The starting design is a 90-residue helical minibinder that lays its third and fourth helices against a bacterial PaaI family thioesterase. All structures and binding effects described here are inferred by computation, not observed in experiments.

Target sequence: MPATNLNFDEYLVGFRKLIGLNLLELQEGSAMMELEIGAEHLNSQGSIHGGIMATMIDHAGGMAGCLCQETGRIRKAVTLSLTTSFLAPAAEGKIMATGRKRPGGRRIFVSTVEITDVTGKLLAVGEATYRYIKDQRSVDRIQESE

Starting binder: SEERQRLAEEFKRRTAAIVAAALRGEDLSGLMSDAAEVLGVKLTPEQREELMALARKVVAHGVRRGRTRAQIEQVLEVSLYIHLAAIRNQ

Predicted structure:
Amino acid sequence: MPATNLNFDEYLVGFRKLIGLNLLELQEGSAMMELEIGAEHLNSQGSIHGGIMATMIDHAGGMAGCLCQETGRIRKAVTLSLTTSFLAPAAEGKIMATGRKRPGGRRIFVSTVEITDVTGKLLAVGEATYRYIKDQRSVDRIQESE
Amino acid sequence: SEERQRLAEEFKRRTAAIVAAALRGEDLSGLMSDAAEVLGVKLTPEQREELMALARKVVAHGVRRGRTRAQIEQVLEVSLYIHLAAIRNQ
């Protein structure tokens, strides 16, 4: 049974765990996720795959919009679009994706994300658009049959 | 439901205990196993070590950033839940 205030289990299939993406900060409107670069993240040229950075941007941007501070609940969302600009390579160490939700609508939100290394050097920037969704488990047959 | 509410409150309590122990530099192994059991997850030794390292990282980061204990507890609750749910779905 998942915790009732944390509705992540289907949304958080093992991909985050597989690549080692860890949530270290979460507030209403912002989130920060960390990745320790390992060999599994590198392309054939020894730099982190752009796809890994895009994944970090997608997840940090989505998390930035998901916490309702008042209730402590986490809302589910799906990505509608993602734009990433890769500004500098990285081959080792920790990198951080910091997402910030932009003010706006009720069902759709936009987040901006920056990826930096431990010195504060900007490695990538992104913008992503998300739509809040209902929990798929809310169509539970038990509710309808009873 | 009352059962889900009770489990959520229990998990929150177990997470708070982990934060308190980490702040005191105490061993987290029993506390981590207890938290996982609330969600029906039995950890391998390797999984437990990974989650203990995660918890220490979250707490150390929060302290460094001047976060309140409550803020650290909230982040760790979410962070642990993500990893435990992934393990449960394997």
């Amino acid at each position: 049974m998942p915790a009732t205030n944390l509705n992540f289990d289907e949304y958080l299939v093992g991909f985050r765990k597989l690549i080692g993406l860890n949530l270290l900060e979460l507030q209403e409107g912002s989130a920060m996720m960390e990745l320790e670069i390992g060999a599994e993240h590198l392309n054939s040229q020894g730099s982190i795959h752009g796809g890994i950075m895009a994944t970090m941007i997608d997840h940090a941007g989505g998390m930035a919009g998901c916490l309702c501070q008042e209730t402590g609940r986490i809302r589910k969302a799906v990505t509608l679009s993602l734009t990433t600009s890769f500004l500098a390579p990285a081959a080792e160490g920790k990198i951080m994706a910091t997402g910030r939700k932009r003010p706006g609508g009720r069902r759709i939100f936009v987040s901006t994300v920056e990826i930096t290394d431990v010195t504060g050097k900007l490695l990538a920037v992104g913008e992503a658009t998300y739509r809040y969704i209902k929990d798929q488990r809310s169509v539970d047959r038990i509710q309808e049959s009873e | 439901s009352e059962e889900r509410q009770r489990l959520a409150e229990e998990f929150k309590r177990r997470t708070a205990a982990i934060v308190a122990a980490a702040l005191r530099g105490e061993d987290l192994s029993g506390l981590m196993s207890d938290a996982a059991e609330v969600l029906g997850v039995k950890l391998t030794p390797e999984q437990r070590e990974e989650l203990m390292a995660l918890a220490r990282k979250v707490v150390a980061h929060g302290v460094r950033r001047g976060r309140t204990r409550a803020q650290i507890e909230q982040v760790l609750e979410v962070s642990l839940y993500i990893h435990l749910a992934a393990i449960r779905n394997q």

The interface centres on a target strand running from Asn22 to Gln27. Binder His61, Arg65 and Arg67 gather around its Glu25, while Val75, Val78 and Ser79 of helix 4 lie along it. Further on, helix 4 meets target Arg16 and Lys17. Each candidate mutates the template, meaning the best design so far, and is compared with it.

## Candidate 1: positions 74 and 82

Helix 4 receives leucine in place of Gln74, which rests on target Leu67, and valine in place of Ile82, which rests on target Arg16. The pair is predicted to strengthen binding and enters the template.

The binder shifts. Leu74 reaches target Leu26 as well as Leu67, and Val82 adds target Phe8 and Val13, although binder Glu50 loses its salt bridge to target Lys17. Better nonpolar packing probably explains the gain, but neither mutation can be credited alone.

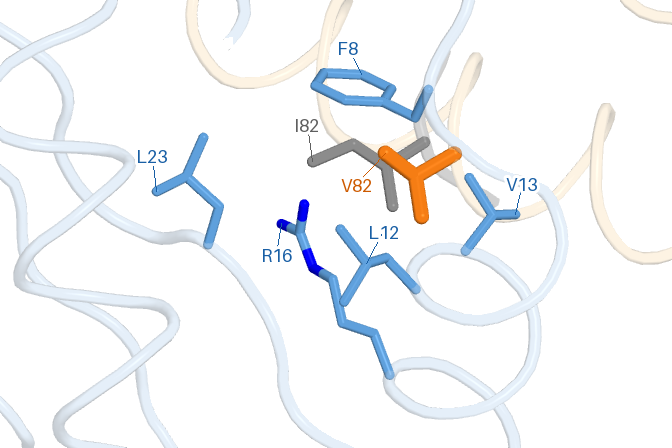
Valine in place of Ile82 near target Phe8, Val13 and Arg16, with the old side chain gray, the new one orange and the target blue. These views use one predicted model apiece and draw its polar contacts as dashes; some don't hold up in repeat predictions, and the text doesn't count them.

## Candidate 2: position 79

Here helix 4 has asparagine in place of Ser79, which hydrogen bonds to the backbone of target Leu23. Predicted binding strengthens, so Asn79 is carried forward.

Asparagine keeps the hydrogen bond and also packs against Leu23. The larger polar side chain seems to fill the space better while still satisfying the strand's backbone.

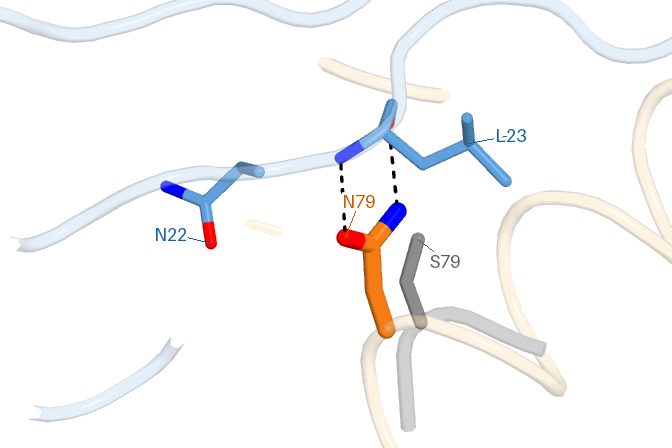
Asparagine in place of Ser79, beside target Asn22 and Leu23.

## Candidate 3: positions 39 and 75

This candidate has phenylalanine in place of Leu39, a helix 2 residue with no lasting target contact, and methionine in place of Val75, which sits against target Leu23 through Leu26. It is predicted to weaken binding greatly and is set aside.

No reliable binding arrangement emerges. Methionine may be too long for valine's seat, or phenylalanine may disturb the binder's own packing.

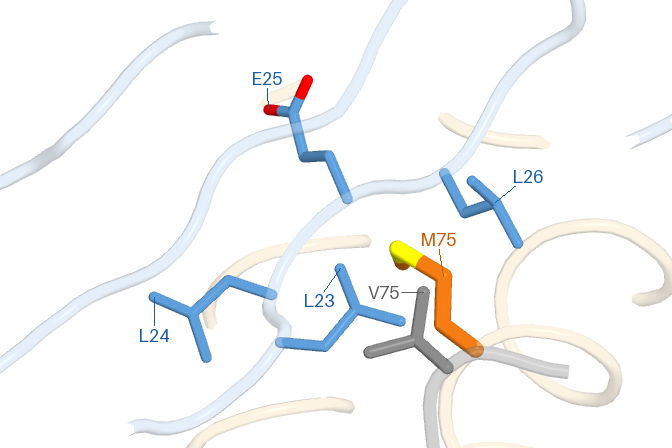
Methionine in place of Val75, along target Leu23 through Leu26.

## Candidate 4: positions 39, 75 and 82

Phenylalanine in place of Leu39 returns, now with glutamate in place of both Val75, on the target strand, and Val82, which touches target Val13, Arg16 and Lys17. The prediction is far weaker binding, and the template stands.

Again the binder's placement is uncertain. Burying a charge at 75, next to target Glu25, is plausibly costly, but Phe39 is common to this candidate and the previous one and could also be responsible.

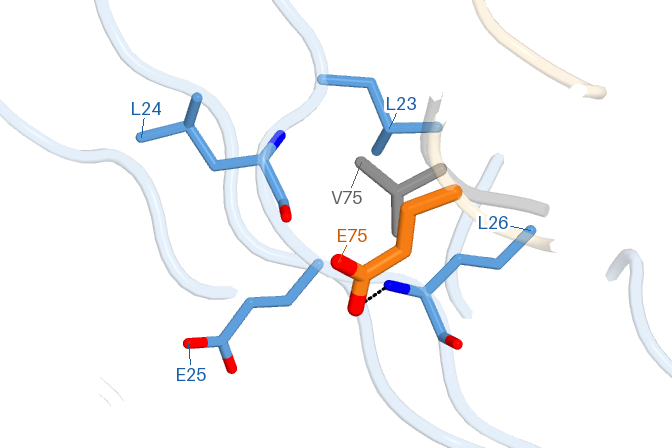
Glutamate in place of Val75, along target Leu23 through Leu26.

## Candidate 5: positions 9, 39 and 67

Away from steady target contact, the binder takes tryptophan in place of Glu9 and arginine in place of Leu39. It also takes histidine in place of Arg67, a loop residue salt bridged to target Glu25. Predicted binding is essentially unchanged, and none is kept.

Trp9 touches target Met1, while Arg39 stays off the interface. His67 packs against Glu25 and hydrogen bonds to target Gln27, which may offset the missing salt bridge.

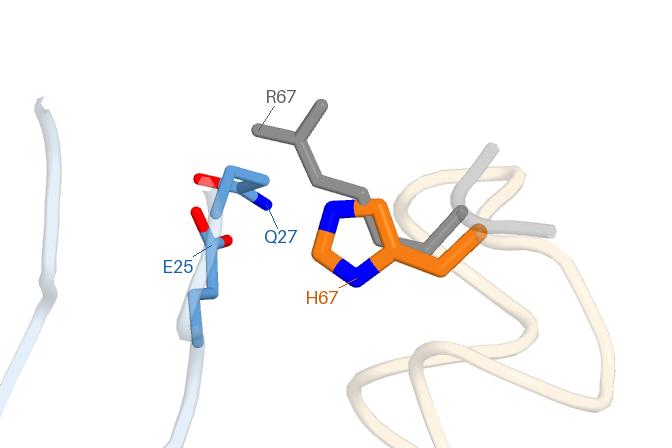
Histidine in place of Arg67, near target Glu25 and Gln27.

## Candidate 6: positions 75 and 86

The mutations are leucine in place of Val75, on the target strand, and tyrosine in place of Ala86, which touches target Lys17. Together they are predicted to weaken binding sharply, and both are dropped.

Leu75 retains valine's partners and Tyr86 adds target Gly14, but the binder moves and its Arg65 stops packing against target Glu25. Extra bulk at either site may push helix 4 out of its fit.

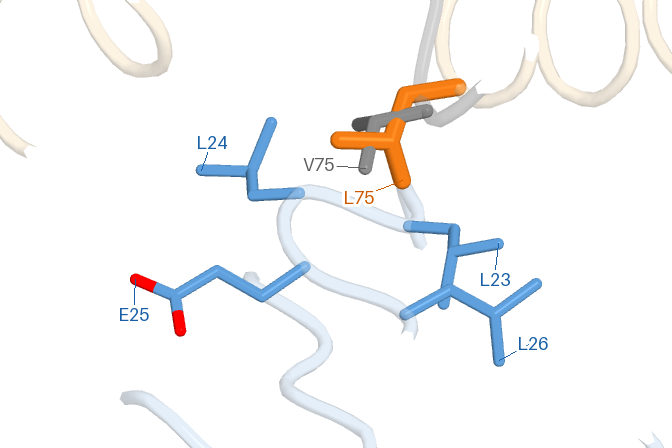
Leucine in place of Val75, along target Leu23 through Leu26.

## Candidate 7: position 54

Helix 3 carries lysine in place of Leu54, which lies against target Asn22. This is predicted to weaken binding, so leucine stays.

Lys54 hydrogen bonds to Asn22, but the binder shifts, and its His83 and Asn89 lose hydrogen bonds to target Asn22 and Glu10, respectively. The new bond apparently fails to repay the packing and bonds it displaces.

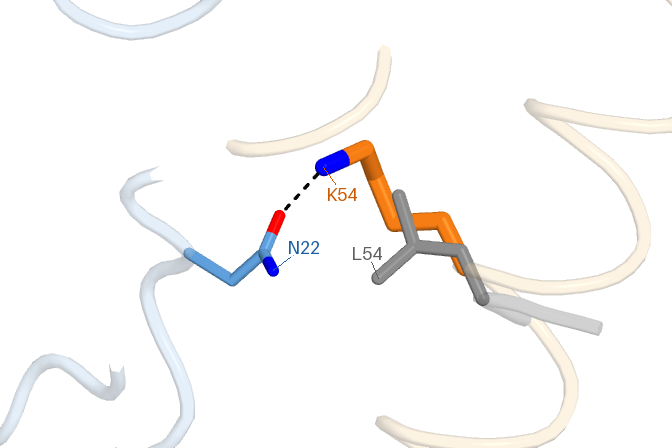
Lysine in place of Leu54, beside target Asn22.

## Candidate 8: positions 54, 74 and 81

This candidate combines aspartate in place of Leu54, valine in place of Leu74 and methionine in place of Tyr81. The old residues touch target Asn22, the Leu26 and Leu67 pair, and the Leu6, Phe8 and Val13 patch, respectively. Predicted binding weakens greatly, leaving the template as it is.

In the shifted complex, Asp54 and Val74 only graze their partners, and Met81 keeps just Leu6. Lost packing is the likely cost, though it cannot be assigned to one site.

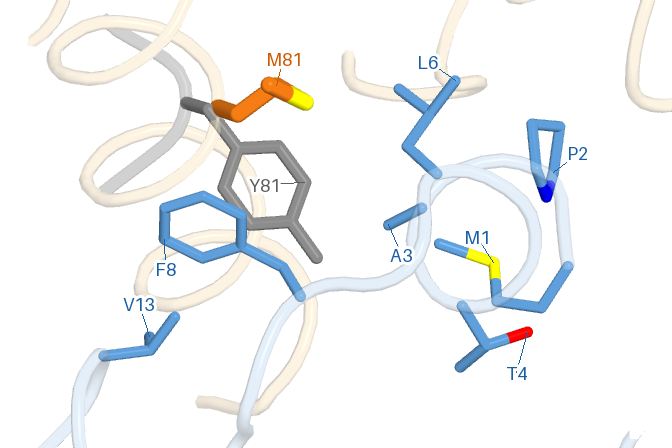
Methionine in place of Tyr81, near target Leu6, Phe8 and Val13.

## Candidate 9: positions 78 and 79

Helix 4 takes leucine in place of Val78, which contacts target Phe8 and Leu23, and phenylalanine in place of Asn79, the partner of the Leu23 backbone. Much weaker binding is predicted, and neither is retained.

The complex has no dependable geometry. Phenylalanine's side chain cannot make the hydrogen bond, and both larger residues may crowd the strand.

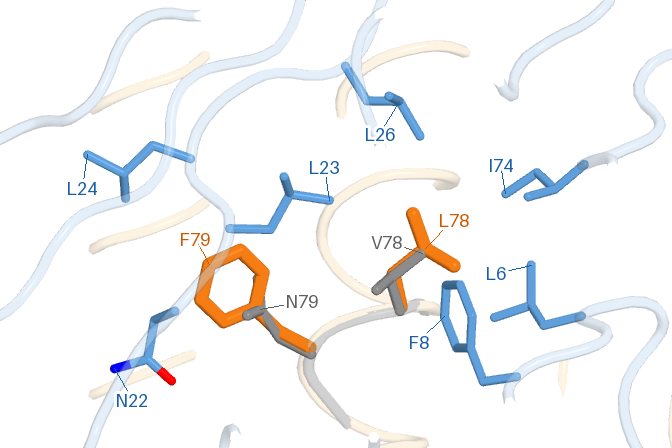
Leucine in place of Val78 and phenylalanine in place of Asn79, overlaid on the template's pose near target Phe8, Asn22 and Leu23.

## Candidate 10: positions 1 and 81

Asparagine in place of Ser1, which has no stable contact, accompanies methionine in place of Tyr81, on target Leu6, Phe8 and Val13. Binding is predicted to stay about the same, and the template is kept.

Asn1 remains uninvolved, and Met81 touches Phe8 as the binder shifts. The aromatic ring therefore looks dispensable, which points to positions 54 and 74 as the likelier trouble in candidate 8.

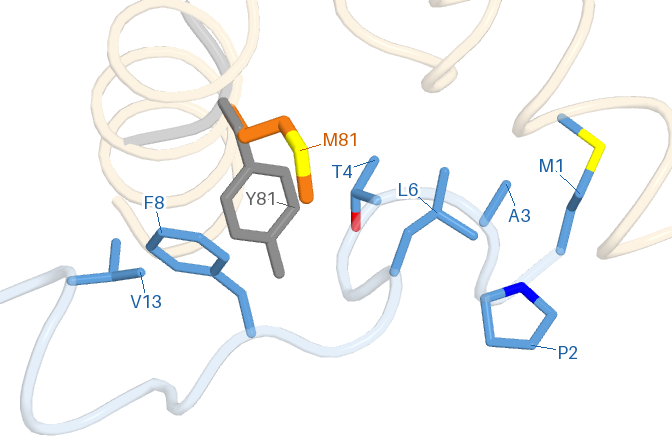
Methionine in place of Tyr81, with target Leu6, Phe8 and Val13.

## Candidate 11: positions 57 and 74

In helix 3, Lys57 forms a salt bridge with target Glu34 while lying near the like-charged target Lys94. The candidate puts asparagine in place of Lys57 and valine in place of Leu74, on target Leu26 and Leu67. It is predicted to weaken binding severely and goes no further.

No trustworthy placement results. Asparagine gives up the charge pair, and valine may again fall short of the target leucines.

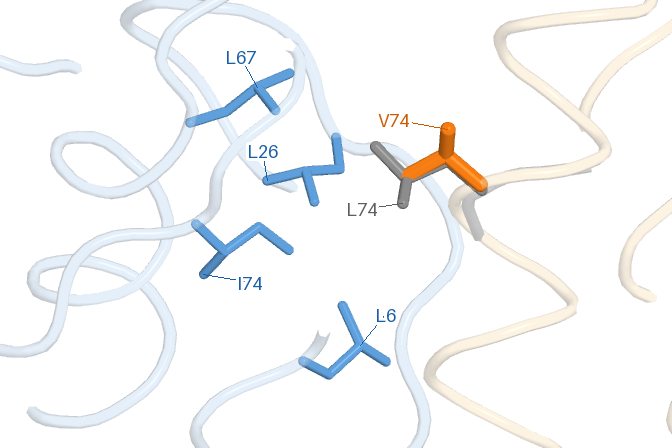
Valine in place of Leu74, overlaid on the template's pose near target Leu26 and Leu67.

## Candidate 12: positions 57, 75 and 83

Isoleucine in place of Lys57, the partner of target Glu34, joins aspartate in place of Val75, on the strand. There is also leucine in place of His83, which touches target Lys17 and hydrogen bonds to target Asn22. Predicted binding falls steeply, and the template holds.

The binder repositions: Ile57 just brushes target Leu24, Asp75 hydrogen bonds to the backbone of target Leu26, and Leu83 meets target Val13. New salt bridges form elsewhere, but evidently do not compensate for the lost central contacts.

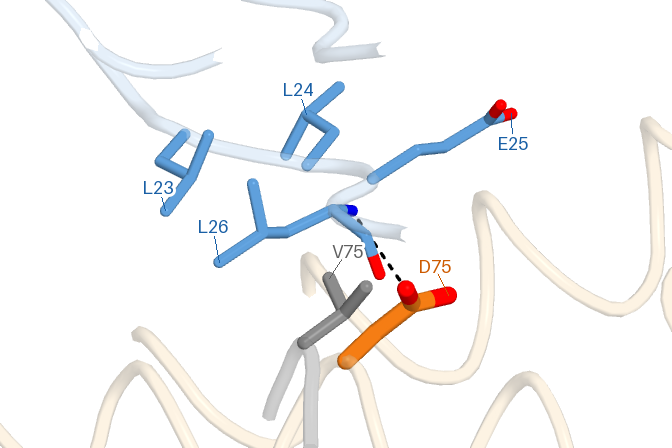
Aspartate in place of Val75, along target Leu23 through Leu26.

## Candidate 13: position 67

The only mutation is glutamate in place of Arg67, the loop residue paired with target Glu25. It is predicted to weaken binding greatly and is discarded.

The binder finds no convincing position. Since histidine is tolerated here in candidate 5, repulsion between the glutamates is a likelier cause than loss of the salt bridge alone.

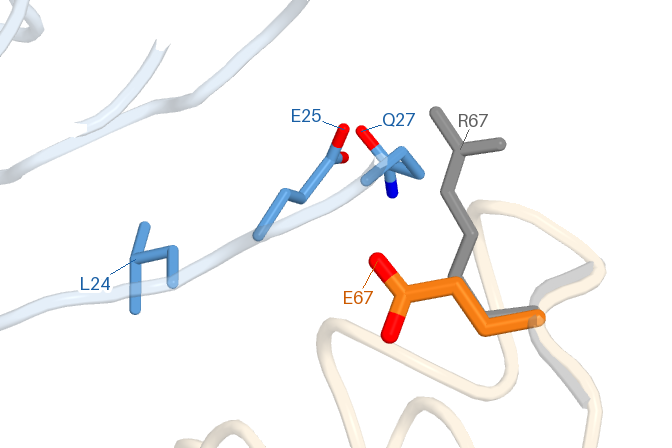
Glutamate in place of Arg67, overlaid on the template's pose near target Glu25 and Gln27.

## Candidate 14: position 61

Helix 3 has arginine in place of His61, which lies against target Leu24 and Glu25 and hydrogen bonds to the latter. Far weaker binding is predicted, so histidine remains.

There is no reliable complex to inspect. Although arginine's charge complements Glu25, its long side chain probably cannot reproduce the compact ring's fit.

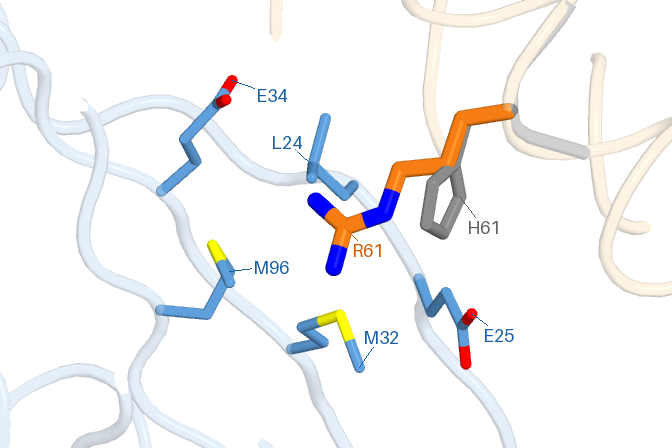
Arginine in place of His61, overlaid on the template's pose near target Leu24, Glu25 and Glu34.

## Candidate 15: positions 9, 67 and 81

The binder takes aspartate in place of Glu9, which has no steady contact, and lysine in place of Arg67, paired with target Glu25. It also takes leucine in place of Tyr81, on target Leu6, Phe8 and Val13. The combination is predicted to strengthen binding and becomes the template.

Asp9 only skims target Met1. Lys67 keeps the salt bridge and adds packing against Glu25, while Leu81 contacts target Leu6 and Tyr11. The complex shifts, bringing binder Ala8 onto target Leu6 and binder Leu39 onto target Leu6 and Phe8. Better seating of the target's N-terminal segment may contribute, though no mutation is isolated.

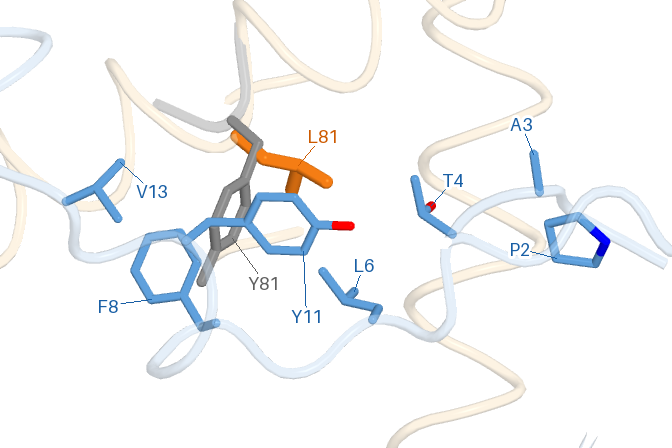
Leucine in place of Tyr81, near target Leu6, Phe8, Tyr11 and Val13.

## Candidate 16: position 4

Helix 1 carries glutamate in place of Arg4, which rests on target Leu6 and Asn7. Predicted binding hardly changes, and Arg4 is retained.

Glu4 lightly touches target Ala3 and Thr4, and the binder shifts, losing the Ala8 and Leu39 contacts. This outer packing thus appears optional, which cautions against crediting it for the previous gain.

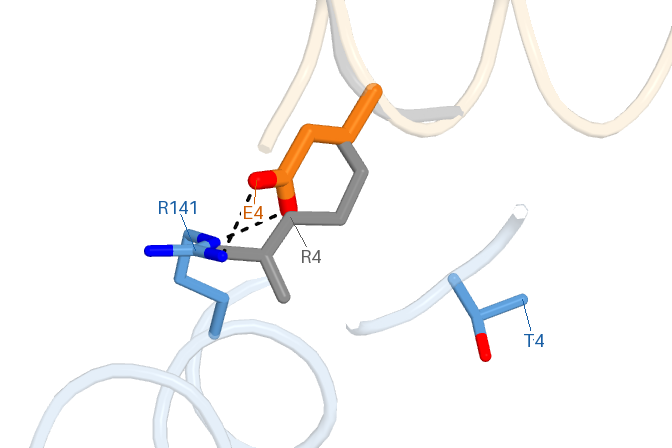
Glutamate in place of Arg4, near target Thr4 and Arg141, with the template binder overlaid on the new pose.

## Candidate 17: positions 4, 65 and 74

Leucine in place of Arg4, on target Leu6 and Asn7, comes with tyrosine in place of Arg65, salt bridged to target Glu25, and lysine in place of Leu74, on target Leu26 and Leu67. The set is predicted to weaken binding greatly and is not adopted.

The binder has no well-defined placement. Given the tolerance at position 4, the likelier causes are the lost salt bridge and a charge set among leucines.

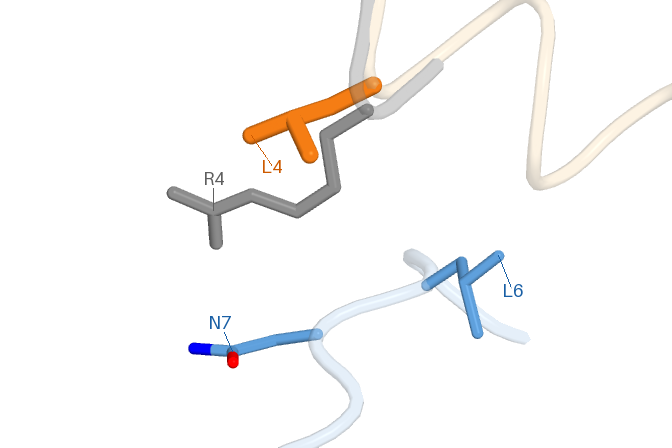
Leucine in place of Arg4, overlaid on the template's pose near target Leu6 and Asn7.

## The resulting design

Candidate 15 is the best overall, carrying Asp9, Lys67, Leu74, Asn79, Leu81 and Val82. Its interface is modelled with confidence, and it is predicted to bind far more strongly than the starting design.

Final binder: SEERQRLADEFKRRTAAIVAAALRGEDLSGLMSDAAEVLGVKLTPEQREELMALARKVVAHGVRRGKTRAQIELVLEVNLLVHLAAIRNQ

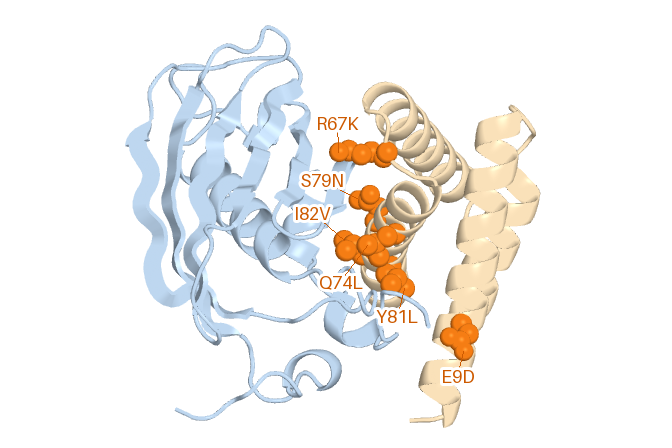
The final complex, with the target pale blue, the binder pale orange and side chains that differ from the start as orange spheres.

## What this target asks of a binder

The predictions favor a close fit along the target's Asn22 to Gln27 strand. On the binder, that means leucine at 54, compact valines at 75 and 78, asparagine at 79 to meet the Leu23 backbone, and leucine at 74 to reach target Leu26 and Leu67. Around target Glu25, they favor His61, Arg65 and lysine or arginine at 67, with Lys57 facing target Glu34 and His83 bonding to target Asn22. Modest nonpolar residues at 81 and 82 suit the patch around target Leu6, Tyr11 and Val13, while binder positions 1, 4 and 9 look permissive.

The clearest things to avoid are glutamate at 67, arginine at 61 and lysine at 54, each predicted to weaken binding on its own. Larger or acidic residues at 75, shorter or charged ones at 74, and added bulk at 78, 79 or 86 also look unfavorable, though that evidence comes from combined mutations.